A methionine lies on a helix of the target, offering a flexible, greasy side chain among lysines and small polar residues. The target is an ADF-H domain-containing protein from Sar, possibly just one domain of it, and the binder is a 92-residue minibinder. Every structure and binding effect described here is computed, and none comes from measurement.

Target sequence: MSSGITPTDECVSLFNDMKLKHDRKWIIFKIDDKQIVKEREGDKDATYESFMAALKEVAENEPRYAVVDYHYKTEDGRPQDKLLFIAWSPDTCGVKPKMTYASSKDALLKKLNGVHKALQITESSDLDPKEIESQLK

Starting binder: SEFERILDEENIEEYYRIVSEILDELRREIKDIEQTLSPEEQRETYEEFAEELEQFLNVLERAGVNDREAEEIKRRIREVLEELRRLIKKLQ

The methionine is the target's M99. Residues numbered above 92 all belong to the target, and other target residues are identified as such. At the start, the binder surrounds M99 with I22 and L26 from its first helix and F49, E52, L53 and F56 from its second. Its E10, E25 and E48 form salt bridges with K117, K98 and K96, respectively. Each variant is built on the best design so far, the incumbent, and compared with it.

After T45D and E52H, the binder is predicted to hold the target far more tightly than the starting design does. Both edits, in the second helix, carry forward. T45 had no steady partner, whereas D45 forms a salt bridge with K96, taking over from E48 as the binder repositions. H52 keeps the glutamate's contacts with M99 and its hydrogen bonds to T100 and S103, and also rests against S103. A flat ring with polar nitrogens plausibly suits this mixed surface, though either edit could supply the gain.

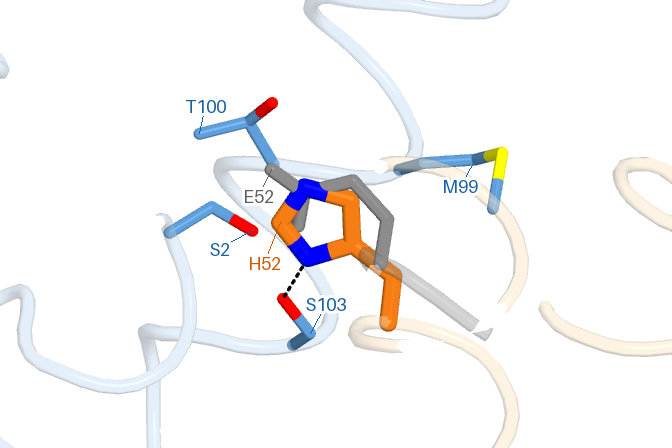
E52H beside target M99, T100 and S103, with the old side chain gray, the new one orange and target residues blue. Throughout, dashed lines are the polar contacts of just the one model drawn; the text goes by what most predictions agree on, which may be fewer bonds.

Of the incumbent and the E51A, F56W variant, the better predicted binder is the variant, which takes its place. E51 only grazed the target's S3, and alanine gives that up. F56 lay against A102 and S103; W56 covers M99 and A102 and hydrogen-bonds to S103. Tryptophan adds a donor to a broad aromatic face, a likely advantage here. Binder Q55 also gains a bond to the S103 backbone, while H52 loses its bond to T100.

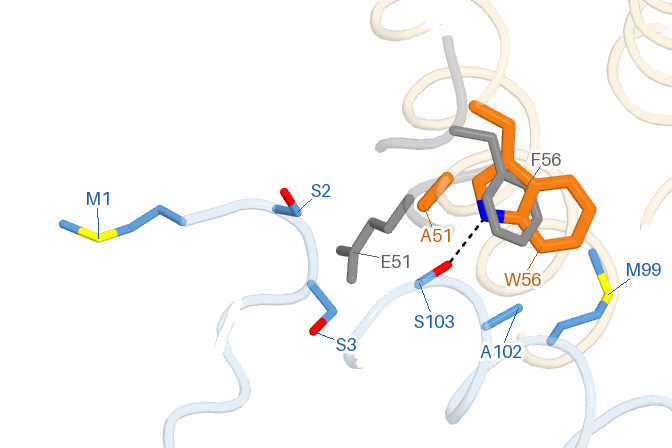
F56W and E51A with target S3, M99, A102 and S103.

E2A, I18T and H52W together make predicted binding much weaker. A2, in the binder's opening loop, loses the contact with K110, and T18, in the first helix, only brushes Q120, where isoleucine sat firmly. W52 touches more of the target, including its S3, but lacks histidine's hydrogen bond to S103. Extra bulk may be poor compensation for that bond, although the edits cannot be separated.

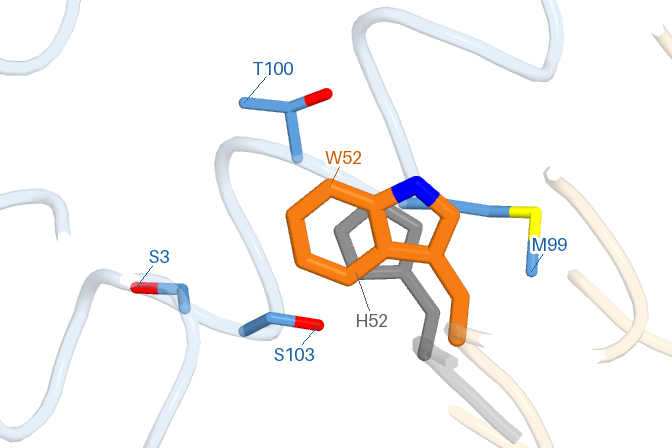
H52W with target S3, M99, T100 and S103.

After F49V and W56M, the modelled grip is looser than the incumbent's. F49 spanned V95, K96 and M99, while the short valine reaches only M99. M56 loses both the M99 contact and the S103 hydrogen bond. The binder moves, gaining contacts around L119 and Q120 but taking L53 off M99. Removing these aromatic rings probably leaves the methionine too poorly covered.

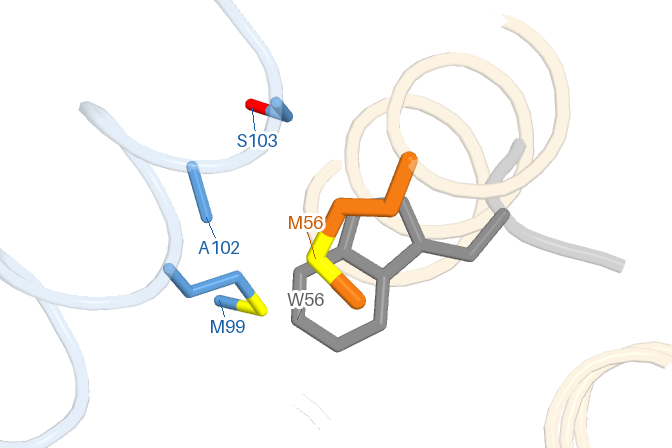
W56M with target M99, A102 and S103.

Between the incumbent and the E2M, R5F variant, the predictions favor neither, so the incumbent stays. In the opening loop, F5 lies against D106, L109 and K110, where arginine made only glancing contact. M2, however, gives up K110, and F49 slips off V95. The gains and losses may cancel, or this edge of the site may matter little.

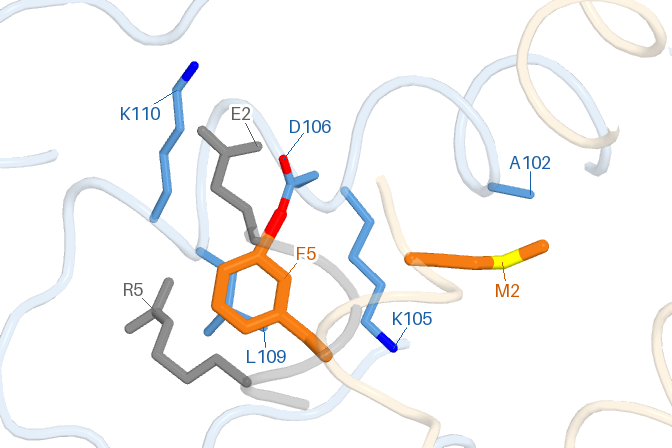
R5F and E2M near target D106, L109 and K110, with the old binder laid onto the new pose.

F3V and R5Q leave predicted binding about the same, and neither is kept. Position 3 has no steady partner before or after, and Q5 loses only arginine's faint touch on L109 and K110. These loop side chains seem to contribute little in this arrangement.

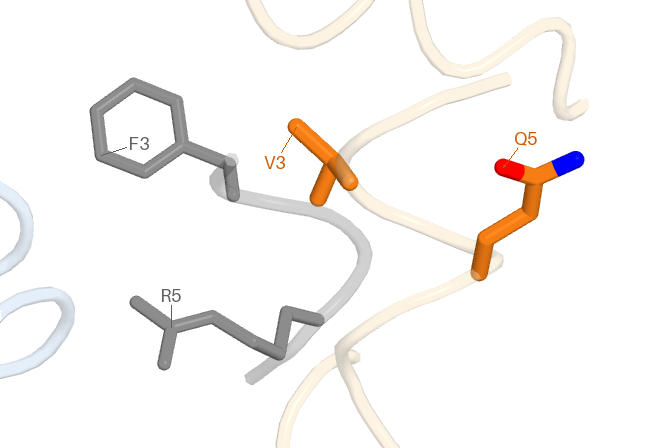
R5Q and F3V, with the old binder laid onto the new pose and no target residue close enough to draw.

After E14T, F49V and L53V, the binder is expected to hold on far more loosely. T14 still meets Q120, as glutamate did. V49 again loses V95 and K96, V53 no longer reaches M99, and L26 leaves M99 too. Valine is hydrophobic, but it appears too short at these positions, and it also favors a helix less than leucine does.

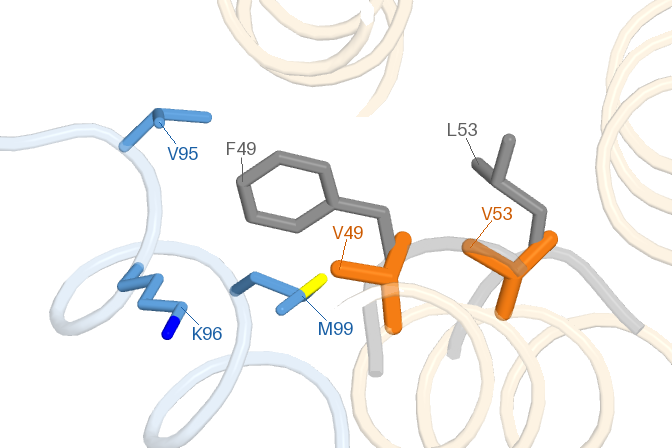
F49V and L53V with target V95, K96 and M99.

Set against the E14T, D45H, H52Q variant, the incumbent is by far the better predicted binder. T14 stays on Q120, but H45 cannot keep aspartate's salt bridge with K96. Q52 hydrogen-bonds to T100 instead of S103, and in the altered pose Q55 and W56 lose their bonds to S103 as well. Losing both the charge pair and the bonds around the serine is the likely cost.

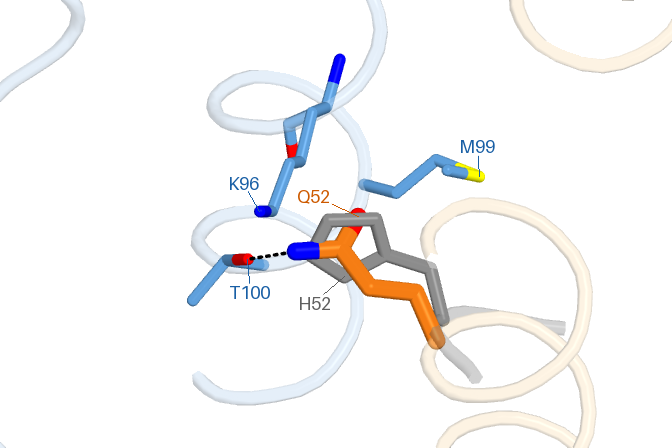
H52Q with target K96, M99 and T100, the old binder laid onto the new pose.

L7E, E14Q and I18N make predicted binding stronger, and all three enter the incumbent. E14 simply lay against Q120, while Q14 hydrogen-bonds to the backbone of A118 and Q120, in a target strand. An amide can both donate and accept, which should suit exposed backbone. N18 keeps isoleucine's contact with Q120, and the loop's E7 brushes V115, where leucine had no partner. The binder also resettles, bringing Q55 to the target's M1 and E25 near the target's like-charged D91.

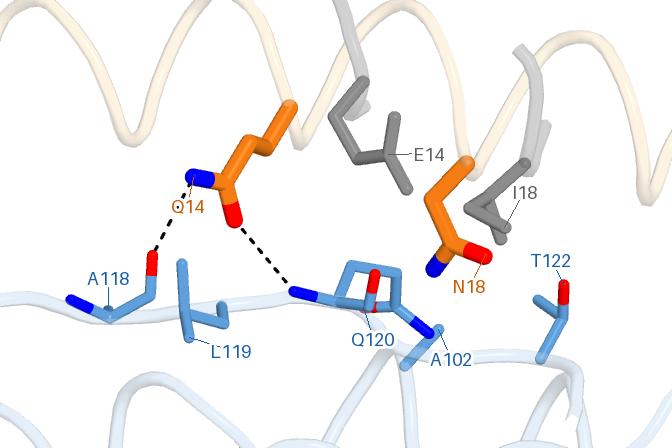
E14Q and I18N with target A118, L119 and Q120.

After D45Q, E48K and L53S, predicted binding is far looser, and the binder cannot be placed with confidence. New contacts therefore cannot be read. The edits remove the acid that paired with K96, put a positive charge near that lysine, and replace a leucine on M99 with a small polar residue. Any of these could be damaging.

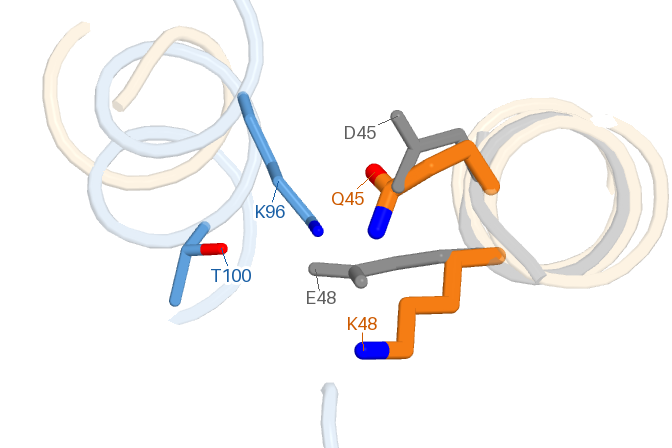
E48K and D45Q near target K96 and T100, with the variant laid onto the earlier design's pose.

Of the incumbent and the L26Y, E48D variant, the incumbent is computed to bind far better. D48 makes a salt bridge with K96, which E48 hardly reached. But Y26 meets V95 instead of M99, the binder shifts, and both the E10 bridge to K117 and the Q14 bond to A118 disappear. A large ring at 26 may disturb more than a new charge pair can repay.

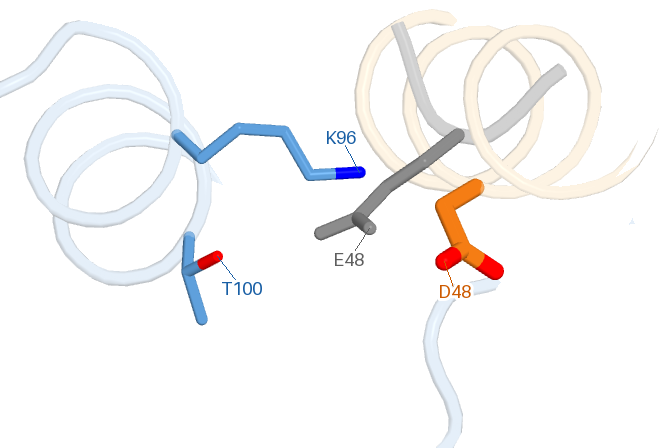
E48D with target K96 and T100.

L53F and Q55E make predicted binding much weaker. F53 still touches M99, as leucine did. Q55 hydrogen-bonded to the backbone of the target's M1, S3 and S103, whereas E55 retains only a contact with the target's S2. Q14 also loses A118. A charge may be unwelcome at 55, or the ring may fit badly at 53.

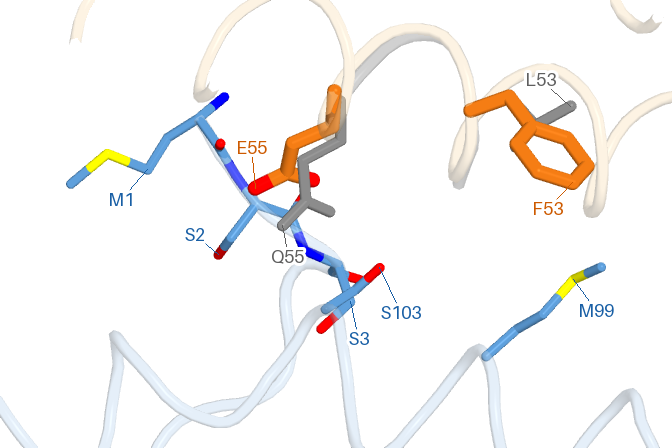
Q55E and L53F with target M1, S2, S3, M99 and S103.

After L26V and W56Y, the modelled hold is far looser than the incumbent's. V26 still meets M99. Y56 covers M99, A102 and S103, but hydrogen-bonds to the M99 backbone rather than to S103. Such modest changes do not fully explain so large a loss.

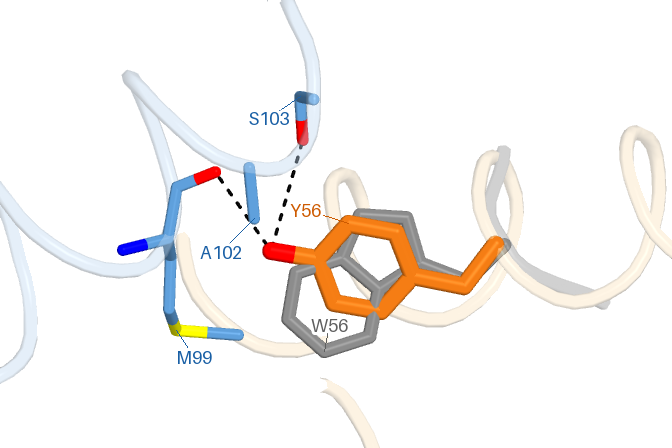
W56Y with target M99, A102 and S103.

Between the incumbent and the N18M, H52N variant, the predictions strongly favor the incumbent. M18 stays against Q120. N52 keeps M99 and the S103 hydrogen bond but loses T100. The binder moves, breaking the links from E10 to K117 and from Q14 to A118. Bonding to the serine is apparently not enough to preserve the fit.

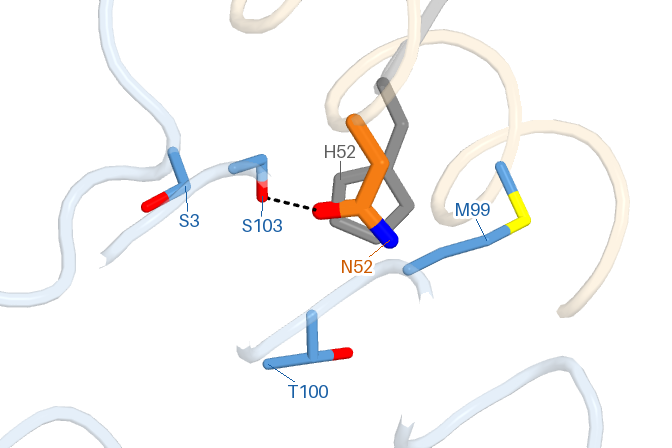
H52N with target S3, M99, T100 and S103.

N11Y and L26W make expected binding much weaker. N11, in the first helix, scarcely met the target, while Y11 hydrogen-bonds to K105 and lies against A118 and L119. Yet W26, like tyrosine before it, trades M99 for V95, and the binder again shifts and loses the Q14 bond to A118. That repetition casts suspicion on bulk at 26.

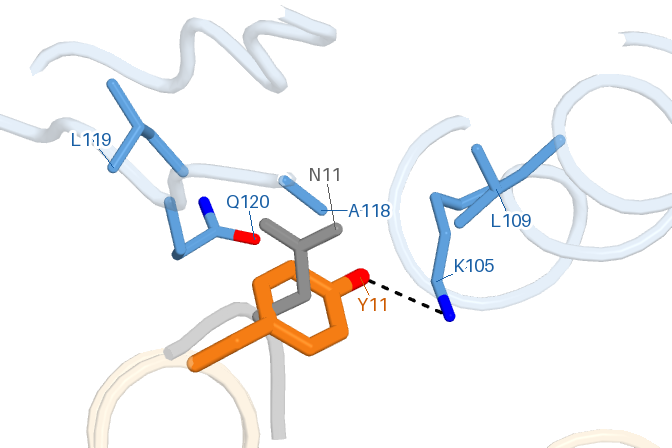
N11Y with target K105, A118 and L119, the old binder laid onto the new pose.

After F3L and H52N, the binder is predicted to hold on far more loosely. In this incumbent F3 touches H116, a contact leucine loses. N52 once more keeps the S103 bond while giving up T100. Both variants carrying N52 fare badly, suggesting that the histidine ring offers a fit the small amide cannot copy.

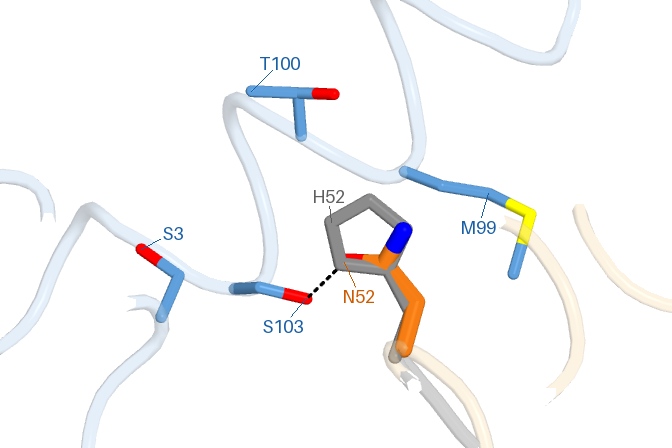
H52N beside target S3, M99, T100 and S103.

Of the incumbent and the I22H, Q55M variant, the better predicted binder is the incumbent, by a wide margin. I22 touched K98 and M99, while H22 keeps only K98. M55 lies along the target's M1, S2, S3 and S103 without glutamine's backbone hydrogen bonds, and Q14 loses A118. Either the more polar residue at 22 or the change at 55 could be responsible.

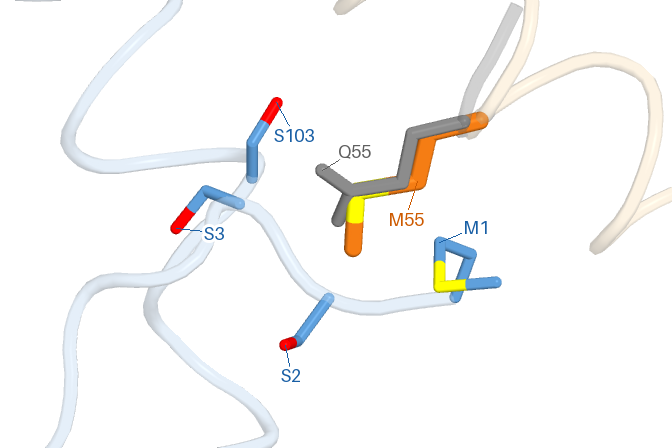
Q55M with target M1, S2, S3 and S103.

E2N, Q55V and V59I make predicted binding stronger, and all are kept. V55 rests against the target's M1, S2 and S103 with no hydrogen bonds, so glutamine's bonds were not essential, and their loss alone is unlikely to explain the E55 and M55 results. N2, previously without a partner, grazes V115, and I59 brushes D106 instead of the target's M1. Binder Y15 gains a bond to the A102 backbone and H52 settles onto S103, though I22 leaves M99. A compact residue at 55 may allow better seating, but no variant isolates it.

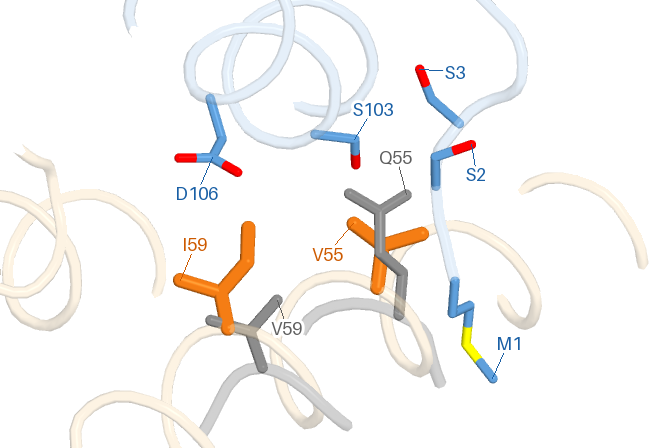
Q55V and V59I with target M1, S2, S103 and D106.

After N11V, E48F and W56L, the modelled grip is looser than the incumbent's. V11 and F48 make firmer contact than their predecessors, with A118 and K96 respectively. But L56 loses M99 and the S103 hydrogen bond, and Y15 loses its bond to A102. As with methionine at 56, a nonpolar chain seems a poor substitute for tryptophan.

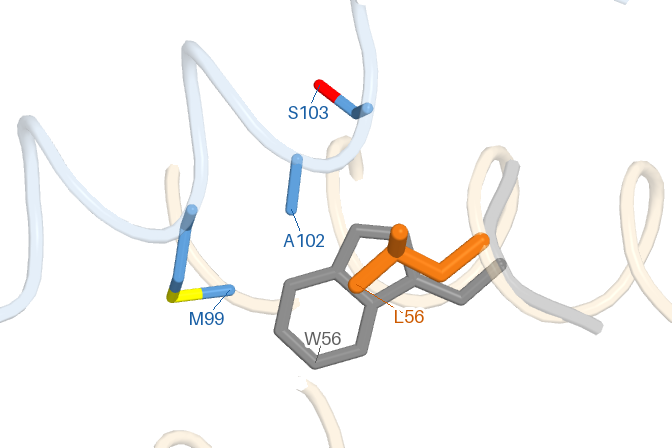
W56L with target M99, A102 and S103.

The best design overall carries E2N, L7E, E14Q, I18N, T45D, E51A, E52H, Q55V, F56W and V59I. It is predicted to bind far better than the starting design, with a confidently modelled interface.

Its sequence is: SNFERIEDEENIEQYYRNVSEILDELRREIKDIEQTLSPEEQREDYEEFAAHLEVWLNILERAGVNDREAEEIKRRIREVLEELRRLIKKLQ

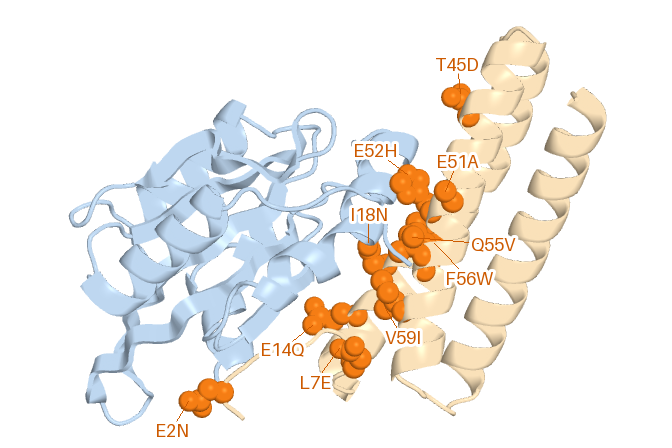
The whole final complex, with the target pale blue, the binder pale orange and side chains that differ from the start as orange spheres.

What this target wants must be inferred from edits made in groups. Around M99, the predictions favor a fitted hydrophobic cover: leucines at binder positions 26 and 53 and phenylalanine at 49. Beside it they favor rings that can hydrogen-bond to S103, specifically histidine at 52 and tryptophan at 56, with a compact valine at 55.

Farther out, the predictions favor aspartate at 45 facing K96, and glutamine at 14 bonding to the backbone of A118 and Q120. The best design also retains acids at 10 and 25 for K117 and K98, although these were never edited. The predictions argue against large rings at 26, shorter side chains at 49 and 53, replacing the rings at 52 and 56, and removing the acid at 45. Extra contacts at the edges are not predicted to rescue a design that loses its fit around M99 and S103.